User: I have a minibinder design against a bacterial threonine ammonia-lyase.

The target sequence is: MELFISEIIHAKNRIRNHIIETPLVFSDSMYDQLSSNVYFKLENLQKTGSFKARGALSKISTLNNQDKSKGVITASSGNHAQAVSYAASIFGTSALVVVPENTVQAKISGIQKFGGEIVQYGVTYDEAEEYAVQLAKDTGRTFIHAFDDAVTMAGQGTIGLEAMLEKPNFDVILVPVGGGGF

The starting design is: MEDFKKEIEGVPVVFDFPNLSEEKKEELYEKIEKLAKKEGIVETPIPLARQFKPKDEEEFKELLDIIDDFLKR

Predicted structure:
Amino acid sequence: MELFISEIIHAKNRIRNHIIETPLVFSDSMYDQLSSNVYFKLENLQKTGSFKARGALSKISTLNNQDKSKGVITASSGNHAQAVSYAASIFGTSALVVVPENTVQAKISGIQKFGGEIVQYGVTYDEAEEYAVQLAKDTGRTFIHAFDDAVTMAGQGTIGLEAMLEKPNFDVILVPVGGGGF
Amino acid sequence: MEDFKKEIEGVPVVFDFPNLSEEKKEELYEKIEKLAKKEGIVETPIPLARQFKPKDEEEFKELLDIIDDFLKR
Repeated sequence: MELFISEIIHAKNRIRNHIIETPLVFSDSMYDQLSSNVYFKLENLQKTGSFKARGALSKISTLNNQDKSKGVITASSGNHAQAVSYAASIFGTSALVVVPENTVQAKISGIQKFGGEIVQYGVTYDEAEEYAVQLAKDTGRTFIHAFDDAVTMAGQGTIGLEAMLEKPNFDVILVPVGGGGF
Repeated sequence: MEDFKKEIEGVPVVFDFPNLSEEKKEELYEKIEKLAKKEGIVETPIPLARQFKPKDEEEFKELLDIIDDFLKR
């Protein structure tokens, strides 16, 4: 999947008031170890505690009023679920979050903190996801994928844009993904 | 390197290799791309930089191991 930098810049413009431009912090210890300049982009300080907020905000900010009136839905018990719940609250829509039946209360409470509505279904994540997809069809809610969506990826690409603007000569950025996906 | 993996859990990591030639950098990128061809890596069109997005935490740690091994040689 290819993204143009213009799509990342547009995503930045849609989300910039709802995210923290997190610090890029040099690591002296890693320099000593690897003889390379290593920086941490502190997305642990981001809204919801992870970079997933950027992707969810990017995607949900593009929904028209009709889709927003129907709401969004996702299957996740982690960072993506919290990010979707937060972004839904920001852009005036509802988030339905499907989690496995055995999801611990701490994760459920974390999602509810950002306004997500919980549905518990299935023993495995795959069962919860299948149910969420069917429920999206039945209710007209927009399914928000944790990955493999160009608009979500453009939002997450703003990490790289910020890094490049602050440190224009860096060579590589590794962006972790929070669980799920292939 | 194990302490490094713990410190970066869930946090994007930016590298700048001032002591590598462009030839060596391309060699490193090829090793990383070979691992990443499976899934979860998306090339973002950000000039002058390569972005690798592993599919999960395990692949993220494997990419770090590739970088570490390459720099030690």

How does the design sit on the target?

Reply: It has three helices and two strands, but the predictions give it no reliable position on the target. All structures and binding effects here come from computed models of the complex, and none is measured.

User: Call the best design so far the parent, and compare each mutant with it. What does the swap F4S do?

Reply: It is predicted to diminish binding. An aromatic ring in the binder's first helix gives way to a small polar side chain. Neither version docks reliably, so contacts cannot explain the result.

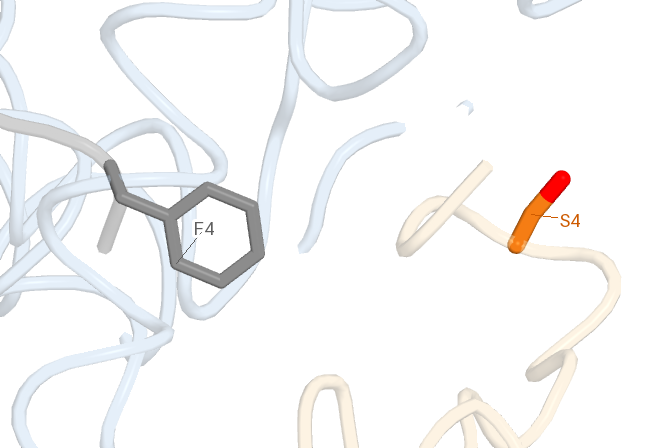
F4S, with the old binder laid onto the new pose and no target residue near enough to draw; close-ups show the old side chain in gray, the new in orange and target residues in blue. The close-ups each come from a single predicted structure, whose polar contacts are dashed; the discussion ignores those that don't recur across predictions.

User: What about V14S, E39M and D68E together?

Reply: This mutant is predicted to destabilize the complex. It makes the binder's first strand more polar, removes a charge from the second helix and lengthens an acidic side chain in the third. Its placement is uncertain, and no one swap can be blamed.

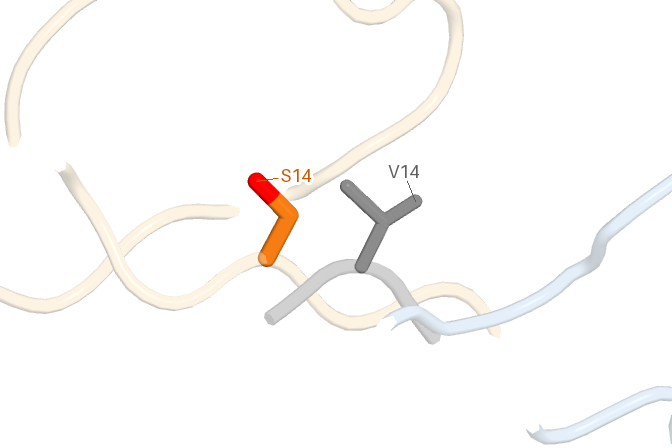
V14S, with the old binder laid onto the new pose and no target residue within drawing range.

User: And E39M alone?

Reply: Predicted binding diminishes again. Trading this helix glutamate for a hydrophobic methionine is unfavorable by itself, though that does not clear the other two swaps. There is still no dependable interface to interpret.

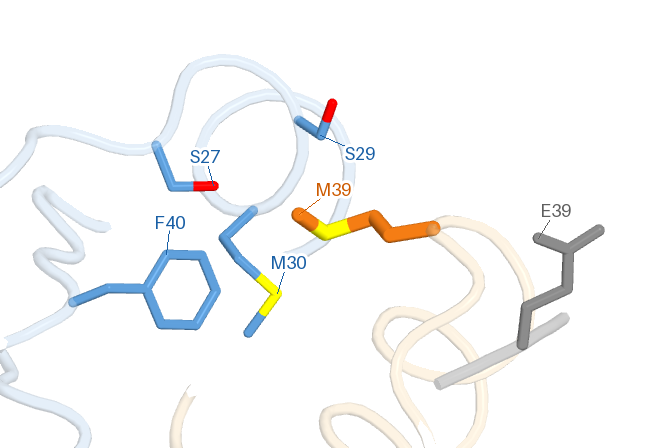
E39M near target S27, S29, M30 and F40, with the old binder laid onto the new pose.

User: What happens with E43Y?

Reply: Binding is predicted to stay about the same. An aromatic ring replaces an acid in a binder loop without settling where the binder sits, so the parent stays.

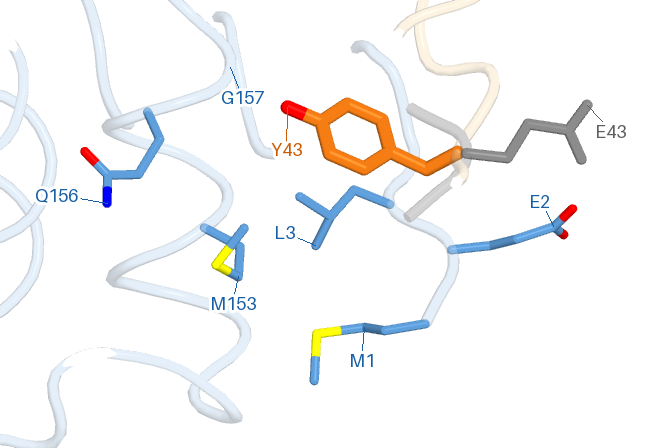
E43Y with target residues including L3, M153 and Q156.

User: How does K55M fare?

Reply: It is expected to destabilize the complex. This binder loop position keeps a long side chain but loses its positive charge. The docking is too uncertain to say why that matters.

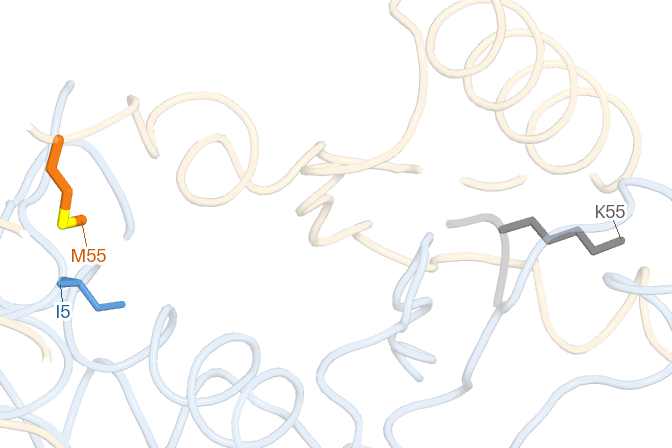
K55M near target I5, with the old binder laid onto the new pose.

User: And K55E, at the same position?

Reply: Reversing the charge is also predicted to diminish binding. Both swaps remove a positive charge, which may mean one is useful here, but there are no trustworthy contacts to support that.

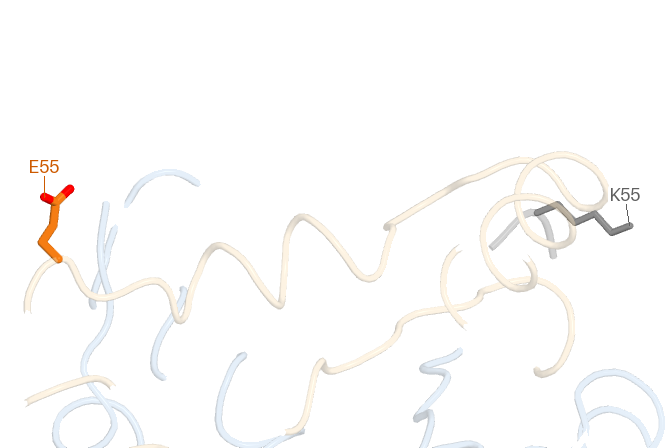
K55E, with the old binder laid onto the new pose and no target residue close enough to show.

User: What do D16E, K55R and D68Y do together?

Reply: They are predicted to stabilize the complex, and this mutant becomes the parent. The binder now has a well-defined position. E16, in its first strand, hydrogen-bonds with target N37, including backbone to backbone, and rests against target N169 and F170. Binder Y68, in the third helix, lies against target M30 and L34 and hydrogen-bonds to Q33. Binder R55 only grazes target V177 and G178.

Glutamate's extra reach may help, and tyrosine plausibly suits a hydrophobic patch better than aspartate does. Because the swaps arrive together, none can take the credit alone.

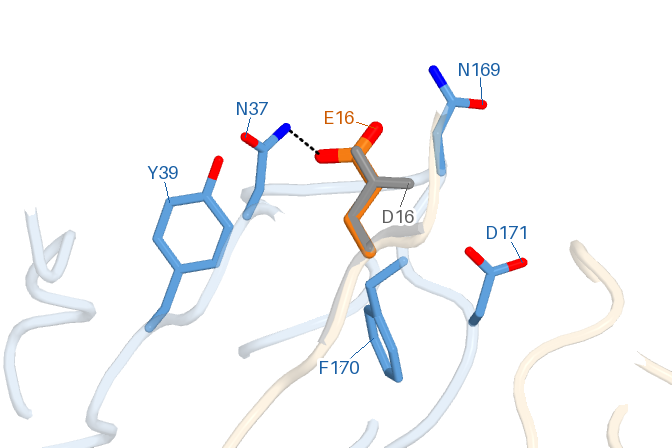
D16E with target N37, Y39, N169, F170 and D171.

User: What does V14L do to this parent?

Reply: The models predict a boost in binding, so L14 is carried forward. In the binder's first strand, V14 already pairs its backbone with target Y39 and sits among target L24, Y39, F170 and I173. Leucine keeps all of this and also reaches target K41, probably filling the mostly hydrophobic site more fully.

Elsewhere, binder E16 gains a salt bridge to target K167, and binder P45 meets target F4 and I8. Binder V11 leaves target K41, and binder E16 and A49 leave target F170.

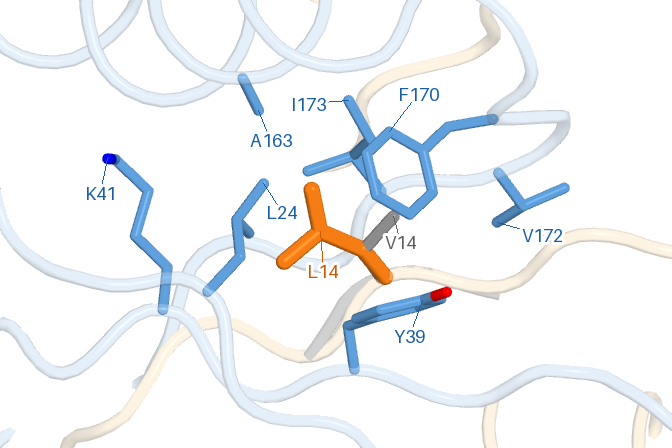
V14L among target residues including L24, Y39, K41, F170 and I173.

User: How about E57R?

Reply: The complex is predicted to be destabilized, so E57 stays. In the binder's third helix, glutamate only brushes target V177, while arginine makes fuller contact, and binder A49 regains target F170. However, binder Q51 and K53 lose their hydrogen bonds to the backbone of target G160 and P176, respectively, and binder P45 loses target I8. Those losses may outweigh the gains.

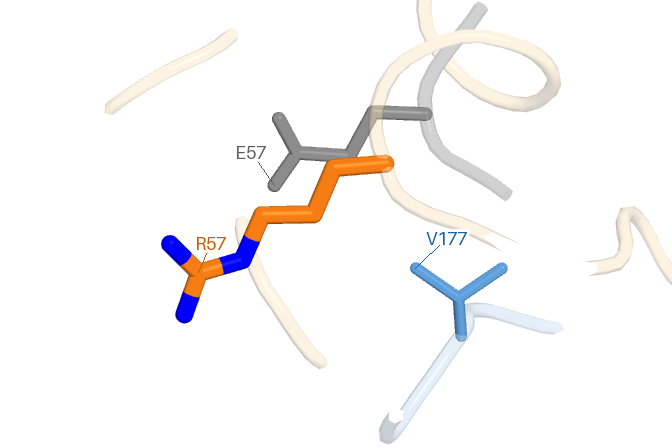
E57R beside target V177.

User: What does F4Y do?

Reply: It leaves predicted binding essentially unchanged, and the parent keeps F4. The binder's phenylalanine touches target M30 and F40, whereas tyrosine touches only M30. A hydrogen bond from binder N19 to the backbone of target S35 also disappears. Neither lost contact seems to count for much.

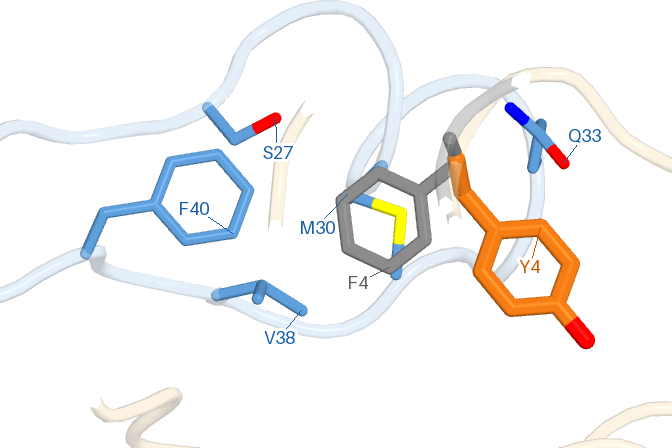
F4Y with target S27, M30, Q33, V38 and F40.

User: And F15K?

Reply: That swap is predicted to destabilize the complex severely, and it is dropped. Binder F15, in the first strand, nestles against target V38, V172 and L174, while its backbone hydrogen-bonds with that of target D171 and V172. With lysine, the binder no longer docks reliably. The likely cause is that a charge is costly to bury among these hydrophobic side chains, and a thin chain cannot fill the ring's space.

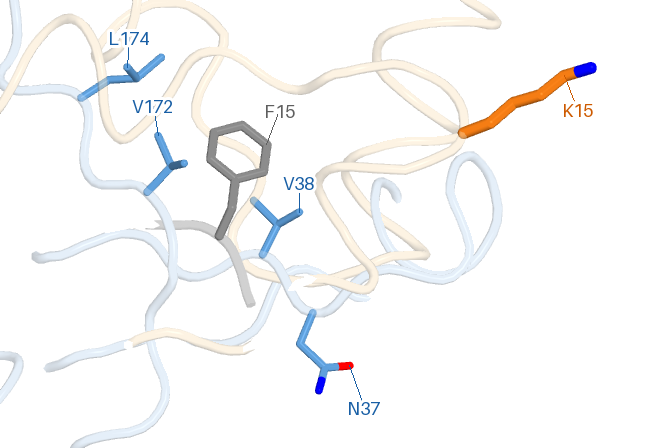
F15K, laid onto the parent's pose, with target N37, V38, V172 and L174.

User: What is the effect of R50Q?

Reply: Binding is expected to diminish, so R50 stays. Both residues, in the binder's second strand, make the same backbone hydrogen bonds with target D171 and I173, so the local contacts do not explain it. Farther off, binder P45 loses target L3 and F4, and binder P47 loses target I5. Binder V11, I46 and F60 gain contacts with target K41, M164 and V175, respectively, apparently too little to compensate.

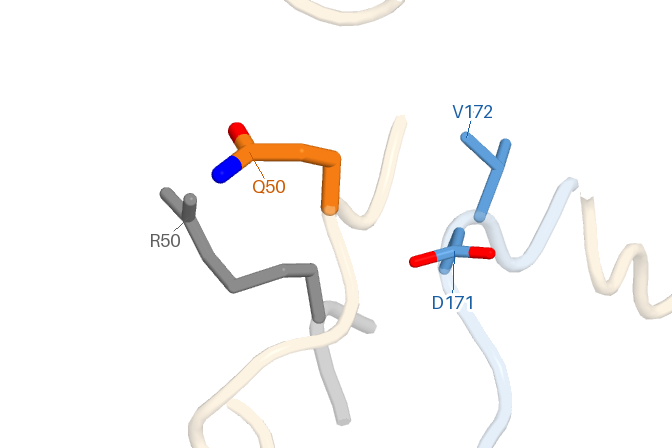
R50Q beside target D171 and V172.

User: How does F17Y fare?

Reply: It is predicted to diminish binding sharply, and F17 is retained. In the loop after the binder's first strand, F17 lies against target D171 and V172 and hydrogen-bonds to D171 through its backbone. The mutant has no dependable placement. Tyrosine adds only a hydroxyl, so that group may lack room or a polar partner, either at the interface or within the binder.

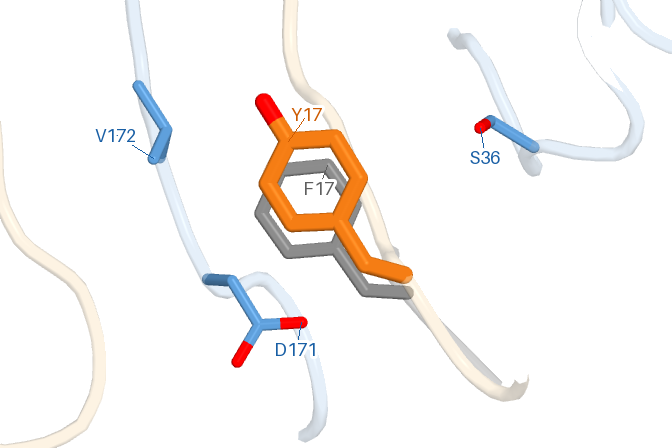
F17Y with target S36, D171 and V172.

User: What about Q51N, E57K and L71A together?

Reply: The prediction is a strongly destabilized complex, so the parent stands. In the parent, second-strand Q51 hydrogen-bonds to the backbone of target G160 and contacts target I173 and V175. In the binder's third helix, L71 leans on target L34 and E57 skims target V177. The mutant cannot be placed with confidence. Shortening Q51 and L71 could put their partners out of reach, but these effects cannot be separated from each other or from the charge reversal.

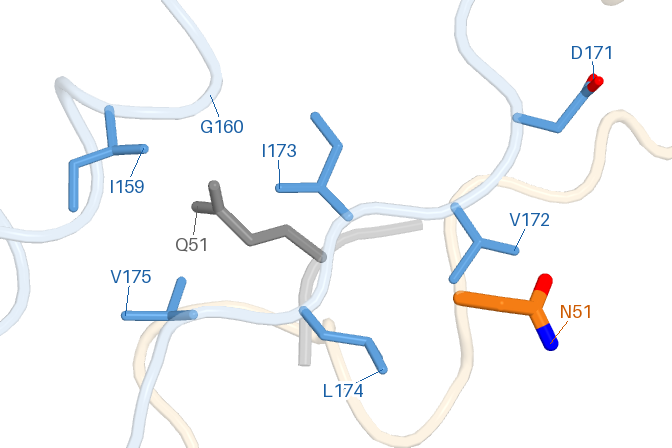
Q51N, laid onto the parent's pose, with target residues including G160, I173 and V175.

User: What does K53F do?

Reply: It is predicted to boost binding greatly, and the mutant becomes the parent. Binder K53, in the loop after the second strand, lies against target F51, M153 and V175 and hydrogen-bonds to the backbone of target P176. Phenylalanine gives up that bond and F51, keeps M153 and V175, and adds target Q156. This largely nonpolar surface probably suits a ring better than a charged side chain.

Binder P12 also shifts from target P176 to V175, binder L14 gains target F40, and binder F17 gains target S36. Binder N19 loses its hydrogen bond to target S35.

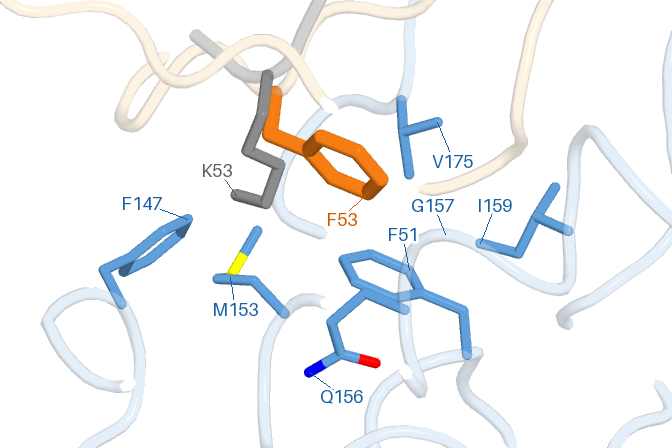
K53F among target residues including F51, M153, Q156 and V175.

User: Which design is best overall?

Reply: The one carrying V14L, D16E, K53F, K55R and D68Y. It is predicted to form a far more stable complex than the starting design, with a confidently modelled interface.

Its sequence is: MEDFKKEIEGVPVLFEFPNLSEEKKEELYEKIEKLAKKEGIVETPIPLARQFFPRDEEEFKELLDIIYDFLKR

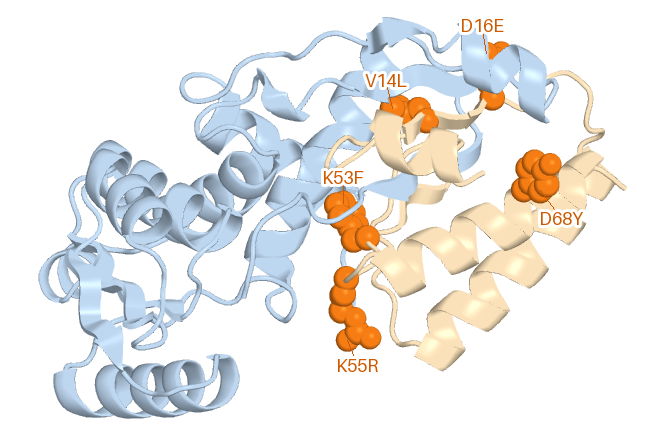
The whole final complex, with the target in pale blue, the binder in pale orange and the side chains that differ from the start as orange spheres.

User: So what does this target want from a binder?

Reply: The predictions favor strand pairing reinforced by hydrophobic side chains. Binder residues 12 to 16 make backbone hydrogen bonds with target N37, Y39, K41, D171, V172 and L174, while binder residues 50 to 52 pair with target D171, I173 and V175.

On that frame, the models favor leucine over valine at binder position 14, and phenylalanine at 15, 17 and 53. They also favor E16, R55 and Y68 as a set, with glutamate near target K167 and tyrosine on target L34. Binder Q51, L71 and the contacts of P45 and P47 with the target's N-terminal end look worth keeping, though that evidence is indirect.

They disfavor lysine at the hydrophobic binder positions 15 and 53, an added hydroxyl at 17, glutamine at 50 and arginine at 57. That arginine gains contact locally while hydrogen bonds are lost elsewhere, so each swap is best judged across the whole interface.